# A nanobody at the helical surface of a MarR-family regulator

The site on this MarR-family transcriptional regulator from Alteromonadaceae posed a problem of mixed chemistry. Its mostly helical surface set hydrophobic side chains among charged and polar ones, so a binder had to cover the former without stripping the latter of water and leaving them unpaired.

Target sequence: MSSLTHSMQLILTLVKTQGQVLKPLESTLSVHGISFTEWLVMHRLYQSSDHTIKRVSLADAIGVTASGVTRLLLPMEKVGWVERVTNARDARVSLVRLTSGGLEAYQQATNSIEHAANRVTNMMNQQQVEQCMGLLSSLHLSAIDAAQLS

Starting nanobody sequence: QVQLVESGGGLVQAGGSLRLSCAASGRTSSIYAMGWFRQAPGKEREFVAAISWIGGGTYYADSVKGRFTISRDNAKNTVYLQMNSLKPEDTAVYYCAALVWFGNIFRPEYYDYWGQGTQVTVSS

Predicted structure:
């Protein structure tokens, strides 16, 4: 048993690649006092209507537990980047909103991280980046389907 | 913010065809995928079809495969659903939706933006 299947080799390559591409992004964001996970939270909120989503949806989007997202949000709330909002129709539903201060911090950091991302993909043209995204989308949906069936 | 406007619904006889359109405006550069969902009276909203904004992959519910075709026109930020060989059970309000975060394209709770809906009625 001297080698892994191509499927396992792909998975290991993804894990190693993630680690390498995140290093320059983290370094860039650290200048802004923002971790990559914090930027990811702000980006998810930015993409939503009124920059607001349910806390449970945010936890799912970031890939952490409900308690994990709560621990992440506490310091972000303290610095004024995010705020809690109650759902007018159901007060038991906890919402998270990006503040105007959070929006400003997110936009400034995003300008820097886009430059870093361009350097990370420098050896790929636009068509190759697009093809890679399509293949990763297929893998992502396959993994979701596999998890649901088990 | 993303705004979605559907058009093309109506009444059609079984075996007929309709073409639905969904025009997206606003912050359209954030869109990952667009999808069509439908809801019949007394039923839950169900997945019909989706198209990935990058890479162009298309996905269909088993109940519509071979009869429905989703396509897009990037120049107009418009998505189309060509519905052929329509059946009475296709009768529903059809909703266009936009996915702005990498997630489960088949589930409506992952879509952030929705159109107003357009009625499709297929008579026997």
């Amino acid at each position: 048993m001297s080698s892994l299947t191509h499927s396992m080799q792909l998975i290991l390559t993804l894990v190693k690649t993630q680690g390498q591409v995140l290093k320059p992004l983290e370094s860039t964001l650290s200048v802004h006092g923002i971790s990559f996970t914090e930027w990811l939270v702000m980006h998810r909120l930015y993409q939503s209507s009124d920059h607001t989503i349910k806390r449970v949806s945010l936890a799912d989007a970031i890939g952490v537990t409900a308690s994990g997202v709560t621990r992440l949000l506490l310091p972000m709330e303290k610095v004024g980047w995010v705020e809690r909002v109650t759902n007018a129709r159901d007060a038991r539903v906890s919402l998270v909103r990006l503040t105007s201060g959070g929006l400003e911090a997110y936009q400034q950091a995003t300008n820097s991280i886009e430059h870093a991302a361009n350097r990370v993909t420098n050896m790929m043209n636009q068509q190759q980046v697009e093809q890679c995204m399509g293949l990763l989308s297929s893998l992502h949906l396959s993994a979701i389907d596999a998890a649901q069936l088990s | 913010q993303v705004q979605l406007v559907e058009s093309g619904g109506g009444l059609v006889q079984a075996g007929g065809s309709l073409r639905l359109s969904c025009a997206a405006s606003g912050r359209t550069s954030s869109i990952y995928a667009m999808g069509w969902f439908r809801q019949a009276p007394g039923k839950e909203r169900e997945f019909v079809a989706a198209i990935s904004w990058i890479g162009g992959g298309t996905y269909y519910a088993d109940s519509v495969k071979g009869r429905f075709t989703i396509s897009r026109d990037n120049a107009k930020n418009t998505v189309y659903l060509q519905m052929n060989s329509l059946k009475p059970e296709d009768t529903a309000v059809y909703y266009c939706a936009a996915l702005v975060w990498f997630g489960n394209i088949f589930r409506p709770e992952y879509y952030d933006y929705w159109g107003q809906g357009t009625q499709v009625t297929v008579s026997s």

Residues were numbered sequentially along each chain, not by an antibody scheme. All structures and changes in binding came from computation, and none was measured. Each design was compared with the parent, meaning the best design up to that point.

## CDR2 at Met133 and the loops around Arg44

It would seem that p.Ile54Tyr raised predicted affinity, and this design became the parent. In CDR2, both isoleucine and tyrosine lay against the target's Glu130 and Met133. Since the partners were unchanged, any advantage probably came from fit, with a broad ring covering the flexible methionine better than a branched chain.

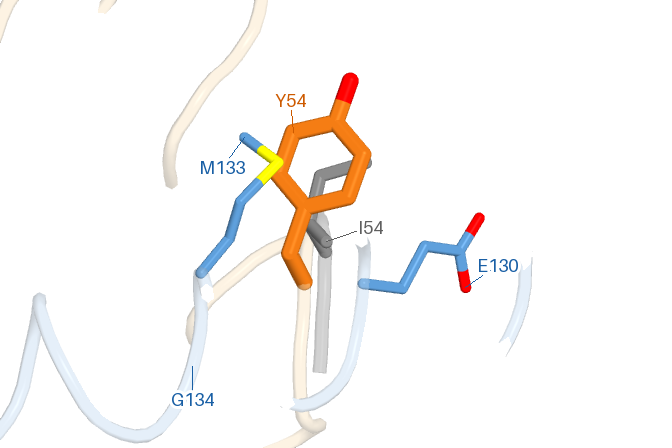
The p.Ile54Tyr mutation beside target Glu130, Met133 and Gly134, with the old side chain gray, the new one orange and target residues blue. Here and below, any dashes link polar atoms that lie close in one sampled model; a bond that most other predictions lack is treated as absent in the text.

For p.Trp101Tyr, the computed result was weaker binding, and the parent was retained. This CDR3 tryptophan had rested on the target's Leu40, His43, Arg44 and Ala61, and hydrogen-bonded to the Ala61 backbone. Tyrosine lost both Leu40 and the hydrogen bond, which added contact between binder Tyr110 and target Asp60 apparently could not offset. The indole's breadth and NH donor seemed to suit this patch.

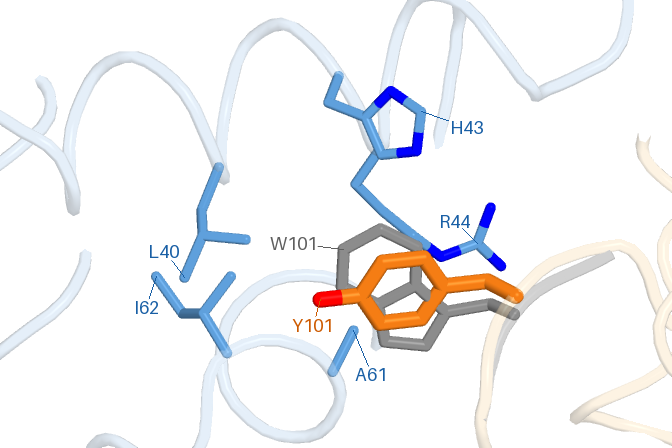
The p.Trp101Tyr mutation with target Leu40, His43, Arg44, Ala61 and Ile62.

If tested, p.Ser30Asp would be expected to come out about level with the parent, so it was not kept. Serine and aspartate at this CDR1 position only grazed target Gln47, leaving the new charge little to act on. Binder Trp101 also reached Gln47, without evident benefit.

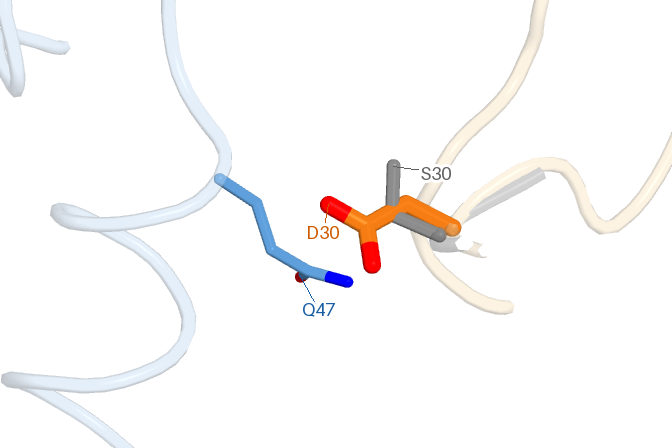
The p.Ser30Asp mutation near target Gln47.

On a first computed look, p.Gly103His + p.Tyr113Leu seemed to hurt binding, and the pair was dropped. In CDR3, histidine replaced glycine's glancing contacts with a hydrogen bond to target Asp60. Leucine, however, lost the tyrosine's hydrogen bond to the target's Gln47 backbone and its contact with Ser49. Binder Arg27 and Asp112 also let go of target Tyr46 and Ser48, respectively. This edge appeared to loosen, although neither mutation could be blamed alone.

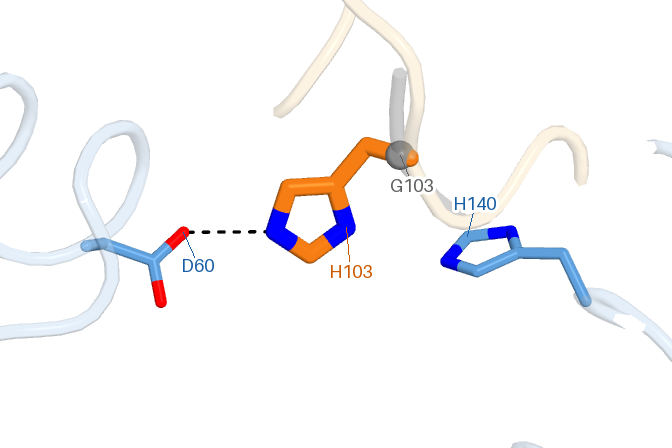
The p.Gly103His mutation with target Asp60 and His140.

## The helix face from Ser137 to Asp145

Benchmarked against the parent, p.Ser52Gln + p.Phe102Leu ranked higher for predicted binding and was carried forward. The CDR2 serine had made no lasting contact, whereas the longer glutamine reached target Ser137 and hydrogen-bonded to Ser138. In CDR3, leucine settled against target Ser137 and His140, where the parent's phenylalanine had only skimmed His140. Binder Trp101 also gained target Gln47. Polar reach and a better hydrophobic fit were both plausible causes, but were not separated.

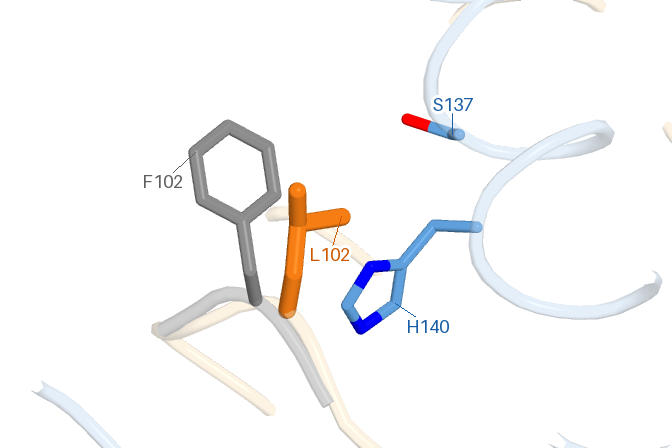
The p.Phe102Leu mutation with target Ser137 and His140.

It appeared that p.Tyr59Arg left predicted affinity about where it was, and the parent stood. Arginine preserved this CDR2 position's contact with target Leu141 and added a salt bridge to Asp145. Binder Gln52 exchanged its hydrogen bond to target Ser138 for one to the Ser137 backbone and gained Leu141, while binder Phe106 met target Ile144. Binder Tyr54 and Leu102, however, lost target Glu130 and Ser137, respectively. Gains and losses may have cancelled.

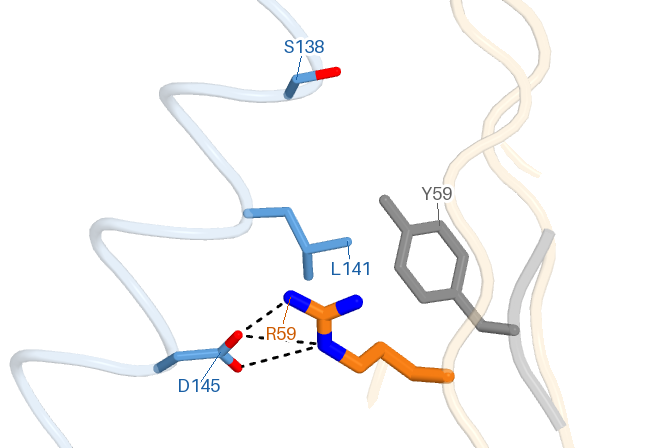
The p.Tyr59Arg mutation with target Ser138, Leu141 and Asp145.

## The flanks at Glu130 and Tyr46

The computation for p.Tyr54Lys + p.Tyr113Gly gave far weaker binding, and the pair was rejected. Lysine still touched target Met133 but lost Glu130, forming no salt bridge despite its complementary charge. Glycine gave up Tyr113's contacts with target Gln47 and Ser49, and binder Asp112 again lost its bond to Ser48. Removing rings from both flanks probably compounded the cost.

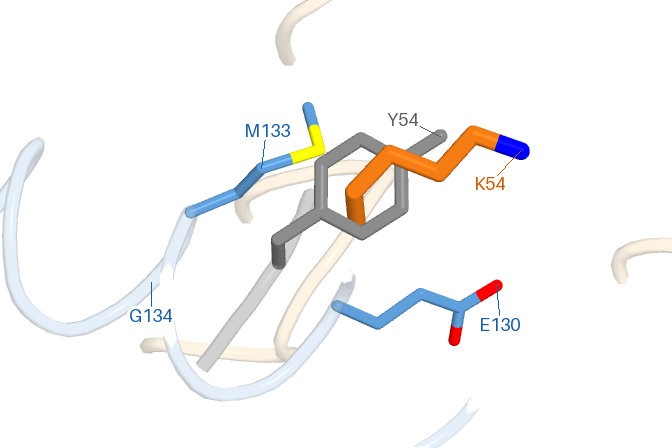
The p.Tyr54Lys mutation with target Glu130, Met133 and Gly134.

In a test, p.Arg27Gln + p.Ile105Leu should roughly match the parent, according to the prediction, and neither mutation was adopted. Glutamine in CDR1 lay against target Tyr46, as arginine had, and added a hydrogen bond to it. Leucine in CDR3 retained isoleucine's contact with target Leu141. Both positions seemed to tolerate replacements that preserved their packing.

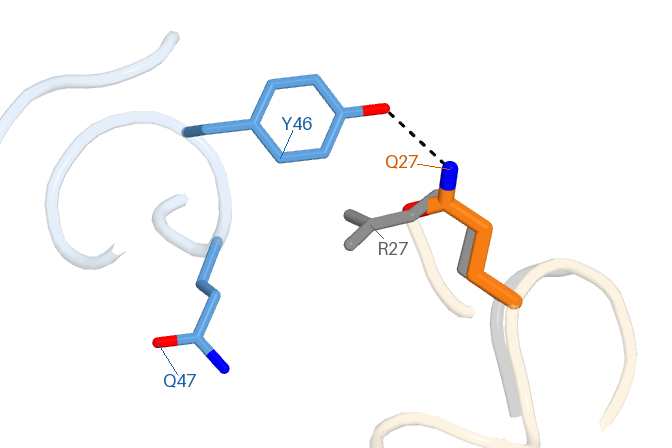
The p.Arg27Gln mutation with target Tyr46 and Gln47.

## Leu141, Asp145 and the body of CDR3

At first pass, p.Tyr59Arg + p.Leu99Gln seemed to help predicted binding, and the design became the parent. Arg59 again lay on target Leu141 and paired with Asp145, with the same surrounding rearrangements as before. Neither leucine nor glutamine at position 99, at the base of CDR3, held any steady contact with the target. Because p.Tyr59Arg alone had been neutral, the comparison implicated Gln99, by itself or in concert with Arg59. The contacts did not explain its effect.

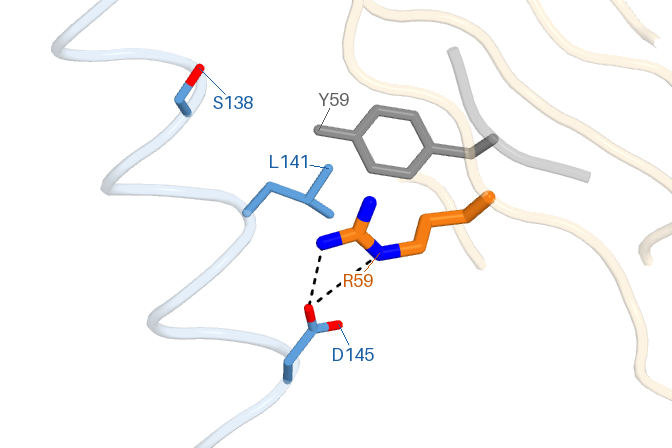
The p.Tyr59Arg mutation alongside target Ser138, Leu141 and Asp145.

Set against this parent, p.Tyr54Val + p.Arg59Ile ranked far lower for predicted binding and was discarded. Valine touched target Met133 and regained Glu130, but offered less surface than a ring. Isoleucine kept target Leu141 but could not pair with Asp145, and binder Phe106 replaced Gln52 against Leu141. Reduced coverage and the missing salt bridge may both have contributed.

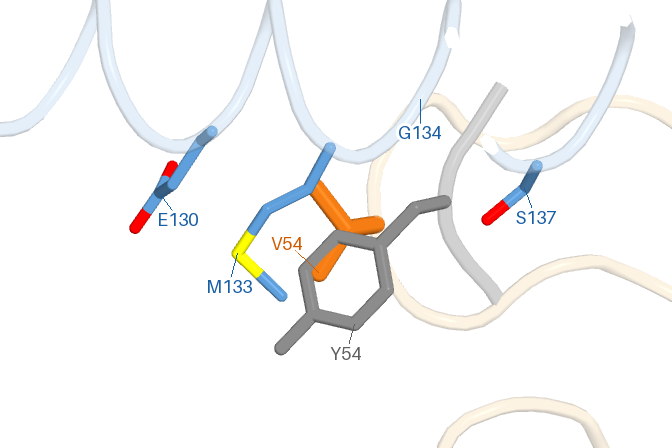
The p.Tyr54Val mutation with target Glu130, Met133, Gly134 and Ser137.

It would seem that p.Gly103Tyr + p.Asp112Gly lowered modelled affinity, so the parent remained. Tyr103 lay against target Arg44 and Ala61 and hydrogen-bonded to Arg44, while binder Trp101 lost Leu40, His43 and Arg44. The new ring thus appeared to compete with the tryptophan. Gly112 meanwhile gave up the aspartate's salt bridge to Arg44, so either mutation could have been responsible.

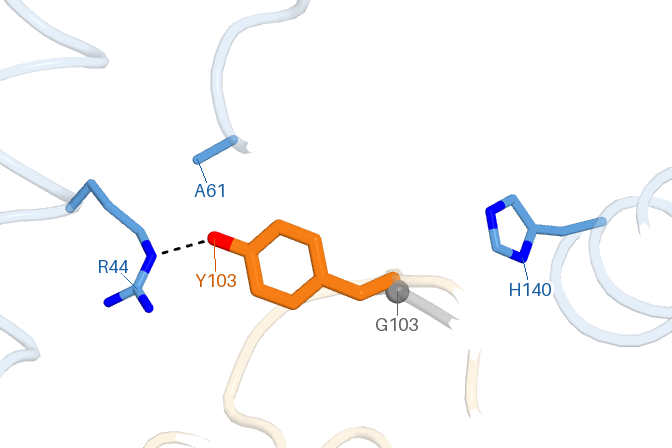
The p.Gly103Tyr mutation with target Arg44, Ala61 and His140.

Binding computed for p.Arg59Ile + p.Asp112Tyr was far weaker, and the design was set aside. The salt bridges to target Asp145 and Arg44 both disappeared. Ile59 still touched target Leu141, and Tyr112 spread over Arg44, Gln47 and Ile53, but binder Gln52 and Ile105 lost Leu141 and Trp101 lost Ala61. Added packing was apparently a poor substitute for charge pairing.

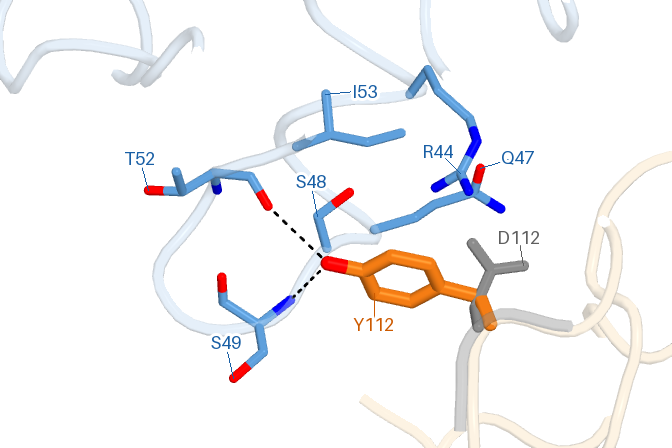
The p.Asp112Tyr mutation with target Arg44, Gln47, Ser48, Ser49, Thr52 and Ile53.

## CDR2 along the helix from Met133 to Leu141

Were p.Gly55Leu tested, it would be expected to fall far behind the parent, which was therefore kept. The binder's glycine had just brushed target Gly134, whereas leucine pressed against Gly134 and Leu135. The extra contact probably reflected crowding, since facing glycines let backbones approach closely. The loop may also have needed glycine's conformational freedom.

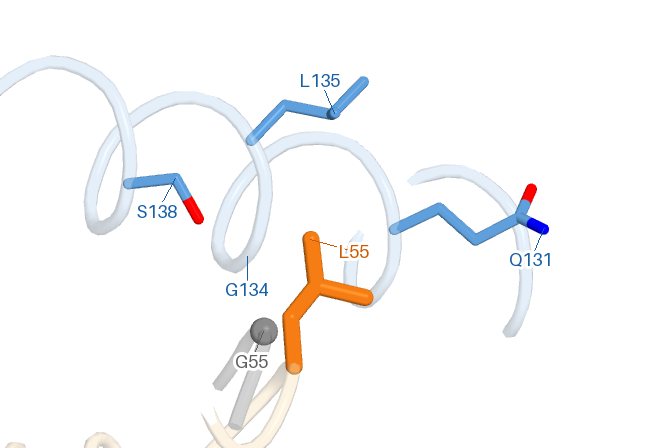
The p.Gly55Leu mutation with target Gln131, Gly134, Leu135 and Ser138.

A brief look at p.Tyr54Phe suggested little change in predicted binding, and tyrosine was retained. Both rings rested on target Met133, so the hydroxyl seemed dispensable. This agreed with the less favorable results for isoleucine and for the paired designs containing lysine or valine, and pointed to the ring as the useful feature.

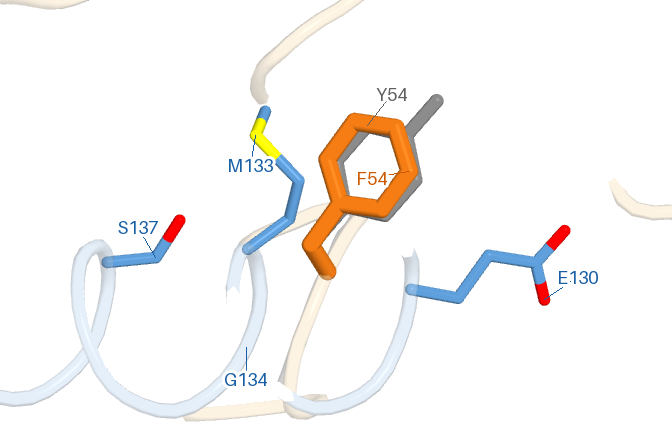
The p.Tyr54Phe mutation with target Glu130, Met133, Gly134 and Ser137.

Compared with the parent, p.Gln52Tyr + p.Arg59Tyr ranked lower for predicted binding and was not pursued. Tyr52 kept target Ser137 but lost the glutamine's hydrogen bond to its backbone and the contact with Leu141. Tyr59 kept Leu141 without the Asp145 salt bridge. Binder Tyr54 gained target Glu130 and a backbone hydrogen bond to Gly134, apparently too little to compensate.

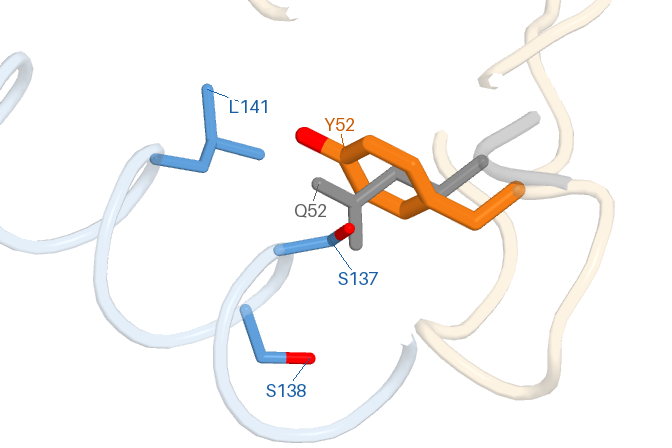
The p.Gln52Tyr mutation with target Ser137, Ser138 and Leu141.

It appeared that p.Arg59Lys + p.Ile105Val reduced predicted affinity, leaving the parent unchanged. Lysine preserved both the contact with target Leu141 and the salt bridge to Asp145, while the shorter valine scarcely reached Leu141. Thinner coverage of that leucine was the likelier explanation, though a cost from lysine could not be excluded.

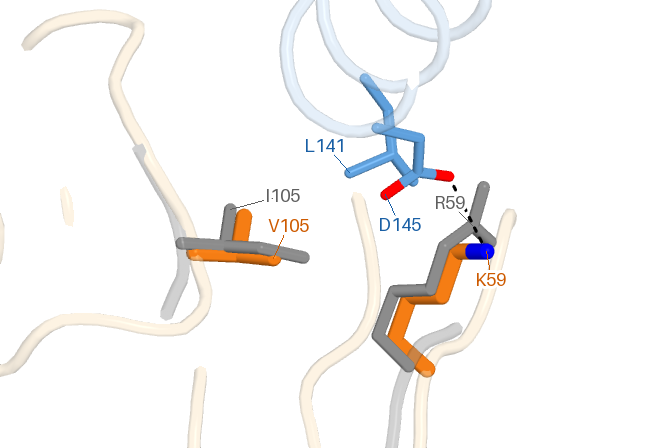
The p.Arg59Lys + p.Ile105Val mutations with target Leu141 and Asp145.

## The interface as a whole

The best design carried p.Ser52Gln + p.Ile54Tyr + p.Tyr59Arg + p.Leu99Gln + p.Phe102Leu. Its predicted binding was far better than that of the starting nanobody, and its interface was modelled with confidence.

Final sequence: QVQLVESGGGLVQAGGSLRLSCAASGRTSSIYAMGWFRQAPGKEREFVAAIQWYGGGTRYADSVKGRFTISRDNAKNTVYLQMNSLKPEDTAVYYCAAQVWLGNIFRPEYYDYWGQGTQVTVSS

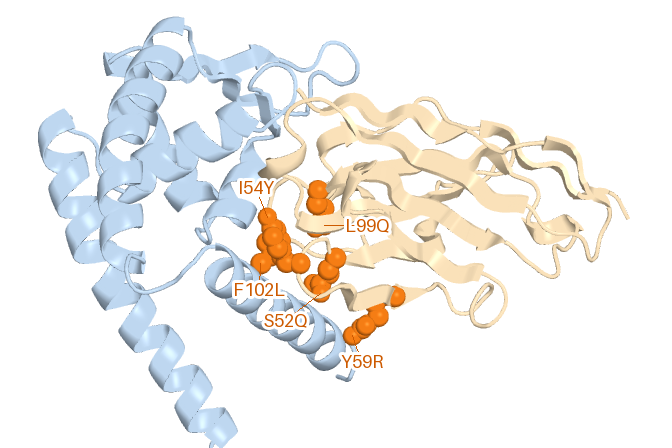
The whole final complex, with the target pale blue, the binder pale orange and side chains that differ from the start as orange spheres.

On the helix bearing target Met133, the predictions favored an aromatic ring at binder position 54 and glycine at 55. Further along, they favored Gln52 against target Ser137 together with Leu102 against His140, and isoleucine or leucine at 105 over Leu141. Arg59, facing target Asp145, was favored in company with Gln99, which made no steady contact itself.

Across the site, the predictions favored binder Trp101 on the patch formed by target Leu40, His43, Arg44 and Ala61, with Asp112 paired to Arg44 and Tyr113 against Gln47 and Ser49. Binder positions 27 and 30 appeared more permissive. The clearest things to avoid were bulk at 55 and a smaller ring at 101. Paired mutations also argued against enlarging Gly103, shortening Ile105, removing Tyr113 or trading either salt bridge for hydrophobic contact.